Antibody variants against a bacterial CsbD-like protein

The starting design is an antibody Fv that sits across the helices and connecting loops of a bacterial CsbD-like domain-containing protein. Nothing here has been assayed: all structures and effects on binding are model predictions.

Target: MNWDQVKGKWKEMKGSAQQTWGEITDDDWDQMDGRREELAGKIQQRYGREKQEAEREIDQWLARQ

Starting design: VH: QITLKESGPTLVKPTQTLTLTCTVSGFSLTEYGVHWIRQPPGKALEWLGVIYKRGHTIYNAAFMSRLTITKDNSKNQVVLTMNNMDPVDTATYYCARFRVEQQYLDYWGQGTLVTVSS VL: DIQMTQSPSSLSASVGDRVTITCKASWDILKWVAWYQQKPGKAPKLLIYDASTLHTGVPDRFSGSGYGTDFTFTISSLQPEDIATYFCQQSFYSISTFGQGTKLEIK

Folding the sequences together gives this model.
Amino acid sequence: MNWDQVKGKWKEMKGSAQQTWGEITDDDWDQMDGRREELAGKIQQRYGREKQEAEREIDQWLARQ
Amino acid sequence: QITLKESGPTLVKPTQTLTLTCTVSGFSLTEYGVHWIRQPPGKALEWLGVIYKRGHTIYNAAFMSRLTITKDNSKNQVVLTMNNMDPVDTATYYCARFRVEQQYLDYWGQGTLVTVSS
Amino acid sequence: DIQMTQSPSSLSASVGDRVTITCKASWDILKWVAWYQQKPGKAPKLLIYDASTLHTGVPDRFSGSGYGTDFTFTISSLQPEDIATYFCQQSFYSISTFGQGTKLEIK
């Protein structure tokens, strides 16, 4: 799956994302509003990741969808 | 000083509901999440589910129809409820905490053996 | 879901031997692997996290390595007190999964 597809069904993707990053809240997800950089920022904030690590985690999540 | 302790019945009849309480000390449930894991005698670890510090729960799909995890931060308690117990559910049940940032299980309870038999 | 396949399922070795256990993830989990030791009748104990970082108080004869899907756990010189079952765990996804375990015995 690519990011344009995720944006197109943002509300539906919340459960899958939370199965990967359970520290991301419903409010966090809603506030990101389909923006990849907001997801990367929240992963960094909640999980203490470096930016590149967060980006690689998003890539692996997309590849599995 | 960090401890987790599982408590509840050690013998349950088939079809009954199991309720186990994990009582924690030395840390706050507002800062750490807790996993529930079981181990049938002589077998591998089987992950049941997790409750995050913010209250989100995720369950193993094999158990999610009969499994509920709740907590009370002020009582330092995490509660596992499992409905419709069967003899195959006989196992040692563990609670374990995880660091929010890494999700590895740094402290485990001693475990409690739950036997399901008539 | 991510499966963790551990190898071998059992192992006999002599004191002083180098022991190697592997774990394969069914999908790329980066470095997010932990290793646990479980002695008979006891709860598991964390040894290694983030593939290669020793947990506090763990002897340095224990080590781990790997990235992506293939991970290795090593005891450089087996001691009698290392008799246990060892488990890997993926710590990338909230749905946690464990390897099936490796029973380690002394010859």

Numbering is sequential along each chain. Antibody residues are marked heavy or light, and unmarked residues belong to the target.

Heavy CDR-H2 covers the loop at Gly22 and Glu23, while CDR-H3 rests against Tyr47. Light CDR-L1 follows the helix from Glu53 to Arg64, and light Ser94 in CDR-L3 hydrogen-bonds to the backbone between Gln18 and Gly22. This design is the first running best, and each variant is built on and compared with whichever design holds that place.

What happens with heavy Glu101Met and light Tyr93Phe? They are predicted to be harmless, without improving on the running best. Methionine keeps glutamate's Tyr47 packing and backbone hydrogen bond to Arg49, neither of which needs a charge. Phenylalanine stays against Thr20 and adds Arg64.

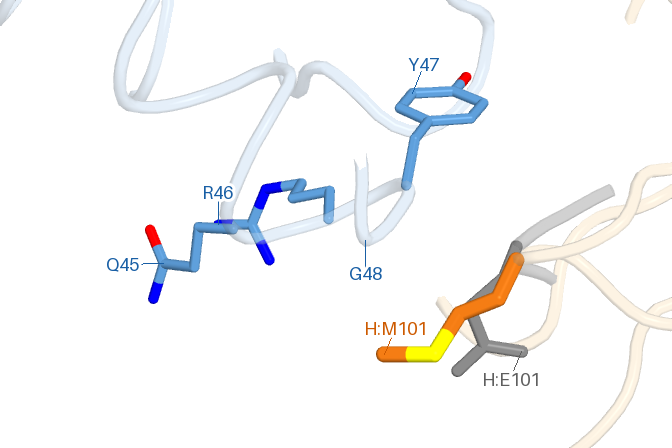
Heavy Glu101Met near Arg46, Tyr47 and Gly48, with the old side chain gray, the new one orange and target residues blue. Dashes in these pictures mark polar contacts in a single prediction; the description keeps to bonds found in a majority of the models.

How do heavy Ile58Leu and heavy Val100Tyr fare? The calculation finds little difference. Glancing contacts become closer packing, leucine on Gln19 and tyrosine on Arg46 and Tyr47, so extra contact alone does not seem sufficient.

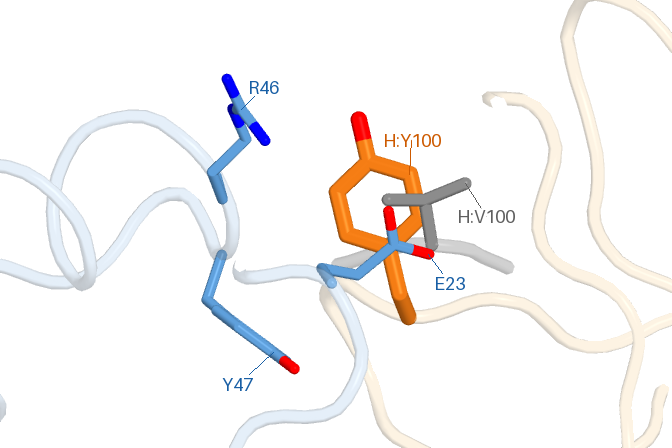
Heavy Val100Tyr beside Glu23, Arg46 and Tyr47.

What about heavy Val100Asn with light Ser94Thr? The pair is predicted to be tolerated, with no gain. Asparagine meets Glu23, whereas valine grazed Arg46 and Tyr47. Threonine retains a hydroxyl and most of serine's bonds to the target backbone, though not the one to Gln18.

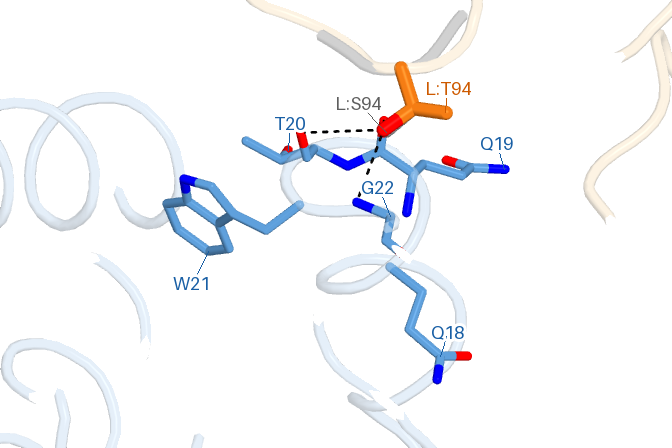
Light Ser94Thr beside Gln18 through Gly22.

What do heavy Arg54Pro and light Asp28Arg do? They are predicted to destabilize the complex, and no reliable pose emerges. Proline removes a positive charge near Arg46 but constrains the backbone, while arginine reverses the charge beside Gln60. Either could be responsible.

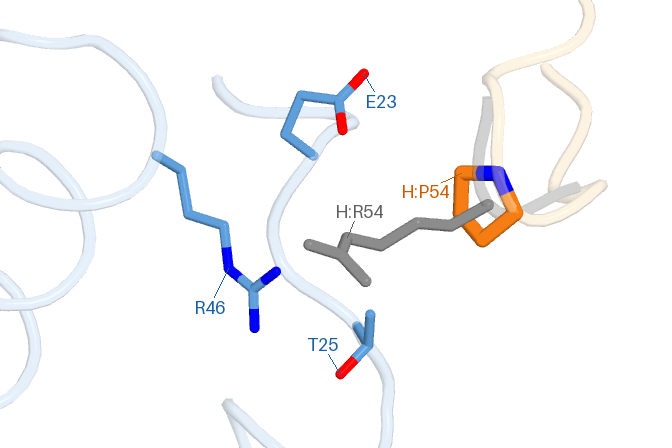
Heavy Arg54Pro, overlaid on the earlier pose, near Glu23, Thr25 and Arg46.

How do light Trp27Gln and light Phe92Tyr compare? The calculation disfavors them and leaves their placement uncertain. Tryptophan bonded to Gln60 and lay against Ala63 and Arg64, while phenylalanine covered Glu57 and Gln60. Losing the broad ring or accommodating a new hydroxyl may be costly.

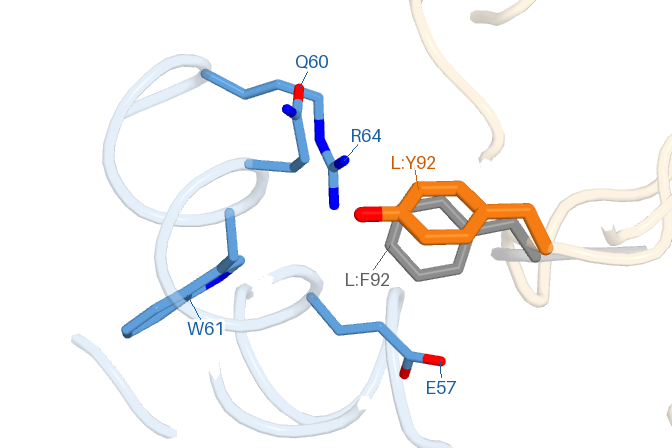
Light Phe92Tyr near Glu57, Gln60, Trp61 and Arg64.

What follows from heavy Glu101Leu and light Asp28Glu? This variant is predicted to be harmful. The original residues touched Tyr47 and Gln60, respectively, but without a dependable new pose the contacts cannot explain the loss.

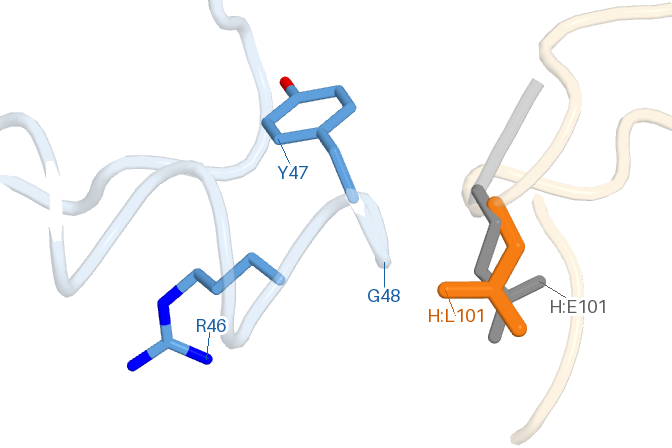
Heavy Glu101Leu beside Arg46, Tyr47 and Gly48.

And heavy Phe98Tyr with light Leu30Lys? These swaps are predicted to be damaging, and their contacts are unresolved. Phenylalanine only brushed Glu23, and leucine skimmed Arg56, Glu57 and Gln60. Lysine might be repelled by Arg56, but that is conjecture.

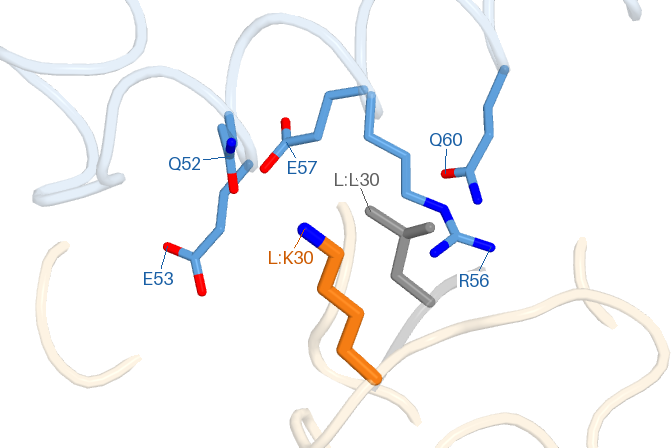
Light Leu30Lys near Glu53, Arg56, Glu57 and Gln60.

What does heavy Arg54Ser do alone? It is predicted to be harmless but no better. Serine removes the like charge near Arg46 and hydrogen-bonds to Glu23, so the original repulsion probably costs little.

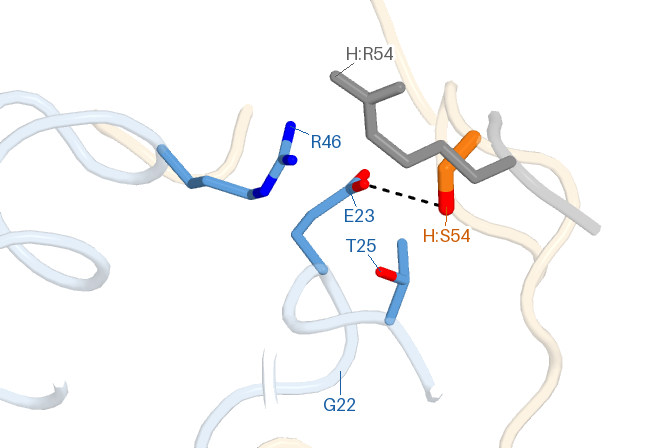
Heavy Arg54Ser among Gly22, Glu23, Thr25 and Arg46.

How does heavy Arg54Gln fare? It too is predicted to be tolerated without benefit. The neutral amide leaves behind arginine's repulsion with Arg46, bonds to the Gly22 backbone and rests on Thr25.

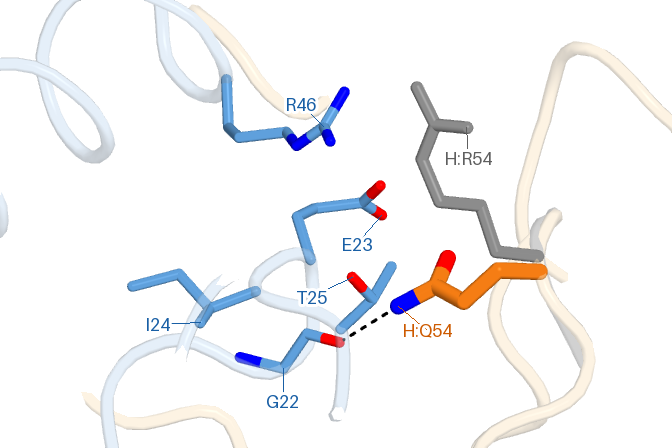
Heavy Arg54Gln near Gly22, Glu23, Thr25 and Arg46.

What comes of heavy Tyr52Lys and light Ser94Tyr? They are disfavored by the calculation, which cannot place the variant confidently. One swap removes a ring from Gly22 and Glu23, and the other puts a bulky ring where serine bonded closely to the backbone. Both could disturb the fit.

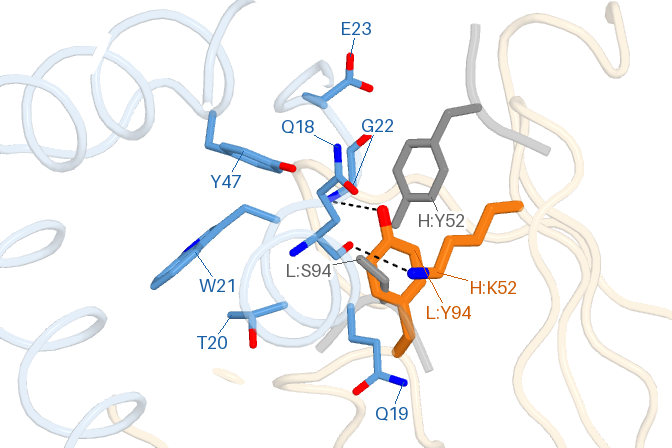
Light Ser94Tyr and heavy Tyr52Lys with Gln18 through Glu23 and Tyr47.

What if light Ser94Tyr accompanies light Leu30Gln? This is predicted to destabilize the complex, again with an uncertain pose. Glutamine replaces a leucine that made only faint helix contact. Both variants with this tyrosine lose ground, which suggests crowding at serine's site, although neither isolates the swap.

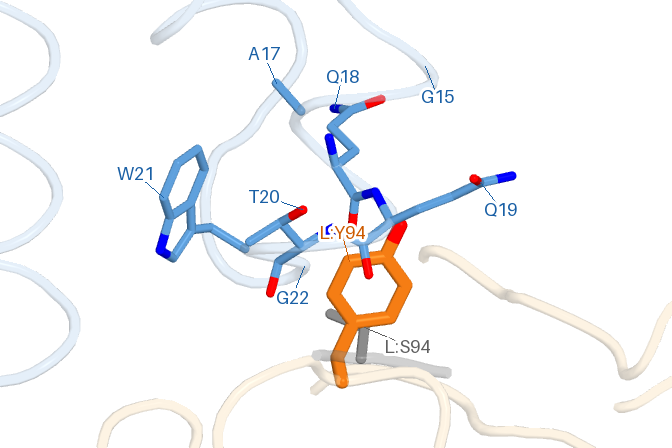
Light Ser94Tyr, overlaid on the earlier pose, beside Gln18 through Gly22.

What is the effect of heavy Tyr52Phe? It is predicted to stabilize the complex, and this variant replaces the start as the running best. The ring still covers Gly22 and Glu23. Nearby, heavy Lys53 gains a backbone hydrogen bond to Glu23, heavy Arg54 forms a salt bridge with it, and heavy Ile58 meets Gln19. Dropping the hydroxyl may let the loop settle more closely.

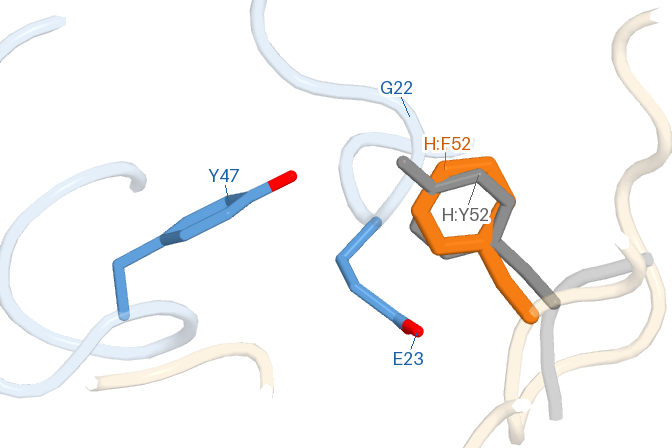
Heavy Tyr52Phe beside Gly22, Glu23 and Tyr47.

How about heavy Ile58Leu with light Tyr93Met? The pair is predicted to be helpful, and both join the running best. The pose shifts, and flexible methionine lies against Trp21, Glu57 and Gln60, whereas tyrosine touched Thr20 and Arg64. Leucine loosens the Gln19 contact, and heavy Arg54 loses its salt bridge. Methionine's new packing may contribute, but the swaps are not tested separately.

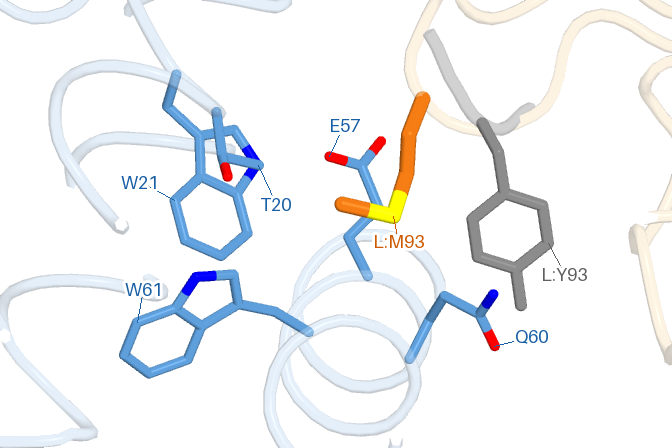
Light Tyr93Met near Thr20, Trp21, Glu57 and Gln60, with the old binder overlaid on the new pose.

What happens with heavy Val100Trp and light Met93Leu? They are predicted to be severely damaging. In a shifted pose, tryptophan spreads over Glu23, Arg46 and Tyr47 but lacks the backbone bond valine had made to Arg49. Branched leucine touches Thr20 in place of methionine's partners. The altered shapes may force a poorer overall fit.

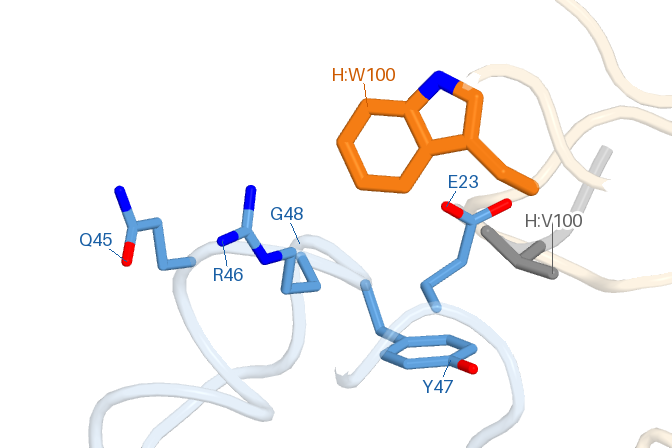
Heavy Val100Trp near Glu23, Arg46 and Tyr47.

What does light Trp32Tyr do? It is predicted to be harmful. Tryptophan only skims Arg49 and Glu53 in the running best, and tyrosine gains a hydrogen bond to Glu53, so the contacts do not account for the result.

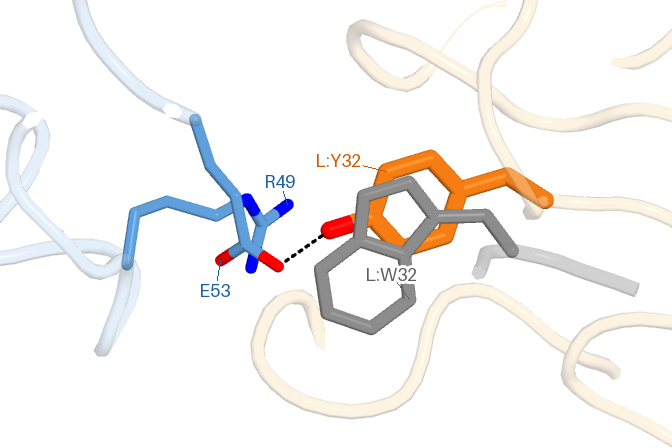
Light Trp32Tyr beside Arg49 and Glu53.

How do heavy Arg54Trp and heavy Phe98Gln fare? Together they are predicted to be advantageous, and both are carried forward. Tryptophan trades arginine's Glu23 contacts for a bond to the Gly22 backbone and covers Asp26 as well as Thr25. Glutamine hydrogen-bonds to Glu23, where phenylalanine had no consistent partner. As the pose shifts, heavy Gln103 reaches Tyr47 and the Thr20 backbone, while heavy His56 leaves Gly22. The swaps may complement each other along this loop, and neither can take sole credit.

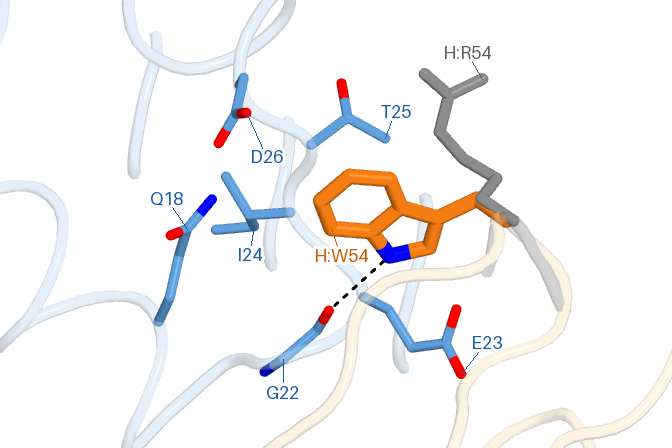
Heavy Arg54Trp near Gly22, Glu23, Thr25 and Asp26, with the old binder overlaid on the new pose.

What about heavy Trp54Lys with light Trp32Lys? The calculation strongly disfavors them. The heavy lysine contacts Glu23 instead of Gly22, Thr25 and Asp26. The light lysine forms a salt bridge with Glu53 but gives up tryptophan's Arg49 packing and Glu57 bond. The pose moves, and heavy Gln98 loses Glu23. Complementary charge appears to be a poor substitute for the two broad rings.

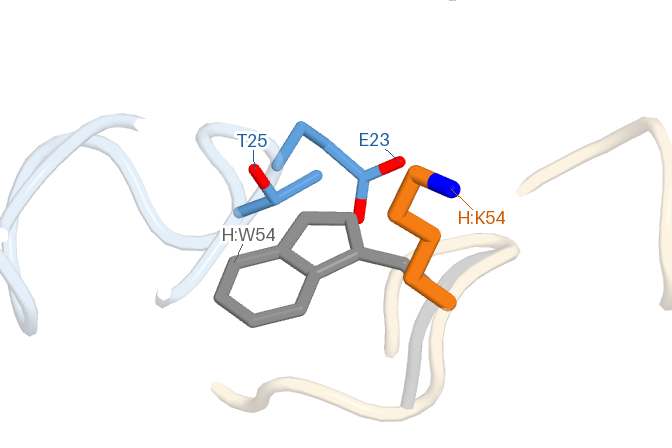
Heavy Trp54Lys near Glu23 and Thr25, with the old binder overlaid on the new pose.

The best design overall carries heavy Tyr52Phe, Arg54Trp, Ile58Leu and Phe98Gln, together with light Tyr93Met. The calculation favors it over the start by a wide margin, though its modelled interface is only moderately certain.

Final design: VH: QITLKESGPTLVKPTQTLTLTCTVSGFSLTEYGVHWIRQPPGKALEWLGVIFKWGHTLYNAAFMSRLTITKDNSKNQVVLTMNNMDPVDTATYYCARQRVEQQYLDYWGQGTLVTVSS VL: DIQMTQSPSSLSASVGDRVTITCKASWDILKWVAWYQQKPGKAPKLLIYDASTLHTGVPDRFSGSGYGTDFTFTISSLQPEDIATYFCQQSFMSISTFGQGTKLEIK

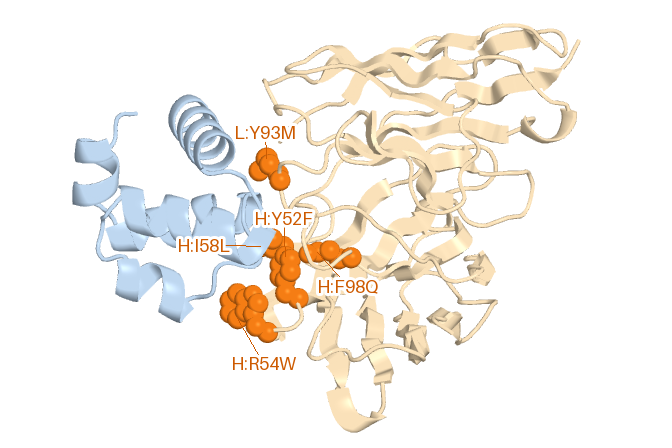
The final complex, with the target pale blue, the binder pale orange and side chains that differ from the start as orange spheres.

Along the target's Gly22 to Asp26 stretch, the predictions favor phenylalanine at heavy 52 and the combination of tryptophan at heavy 54 with a hydrogen-bonding glutamine at heavy 98. Around Gln19 and Thr20, they favor a small hydroxyl side chain at light 94 and flexible methionine at light 93, which ends up packing there. Heavy Glu101 and heavy Gln103 cover Tyr47. On the Glu53 to Arg64 helix, the favored design keeps rings at light 27, 32 and 92, notably tryptophan at light 32, and a salt bridge from light Lys31 to Glu53.

The predictions argue against trading interface rings for lysine and against a bulky residue at light 94, although that evidence comes from paired swaps. They also caution against judging a swap by one new hydrogen bond or salt bridge, since these appear in neutral and disfavored variants too.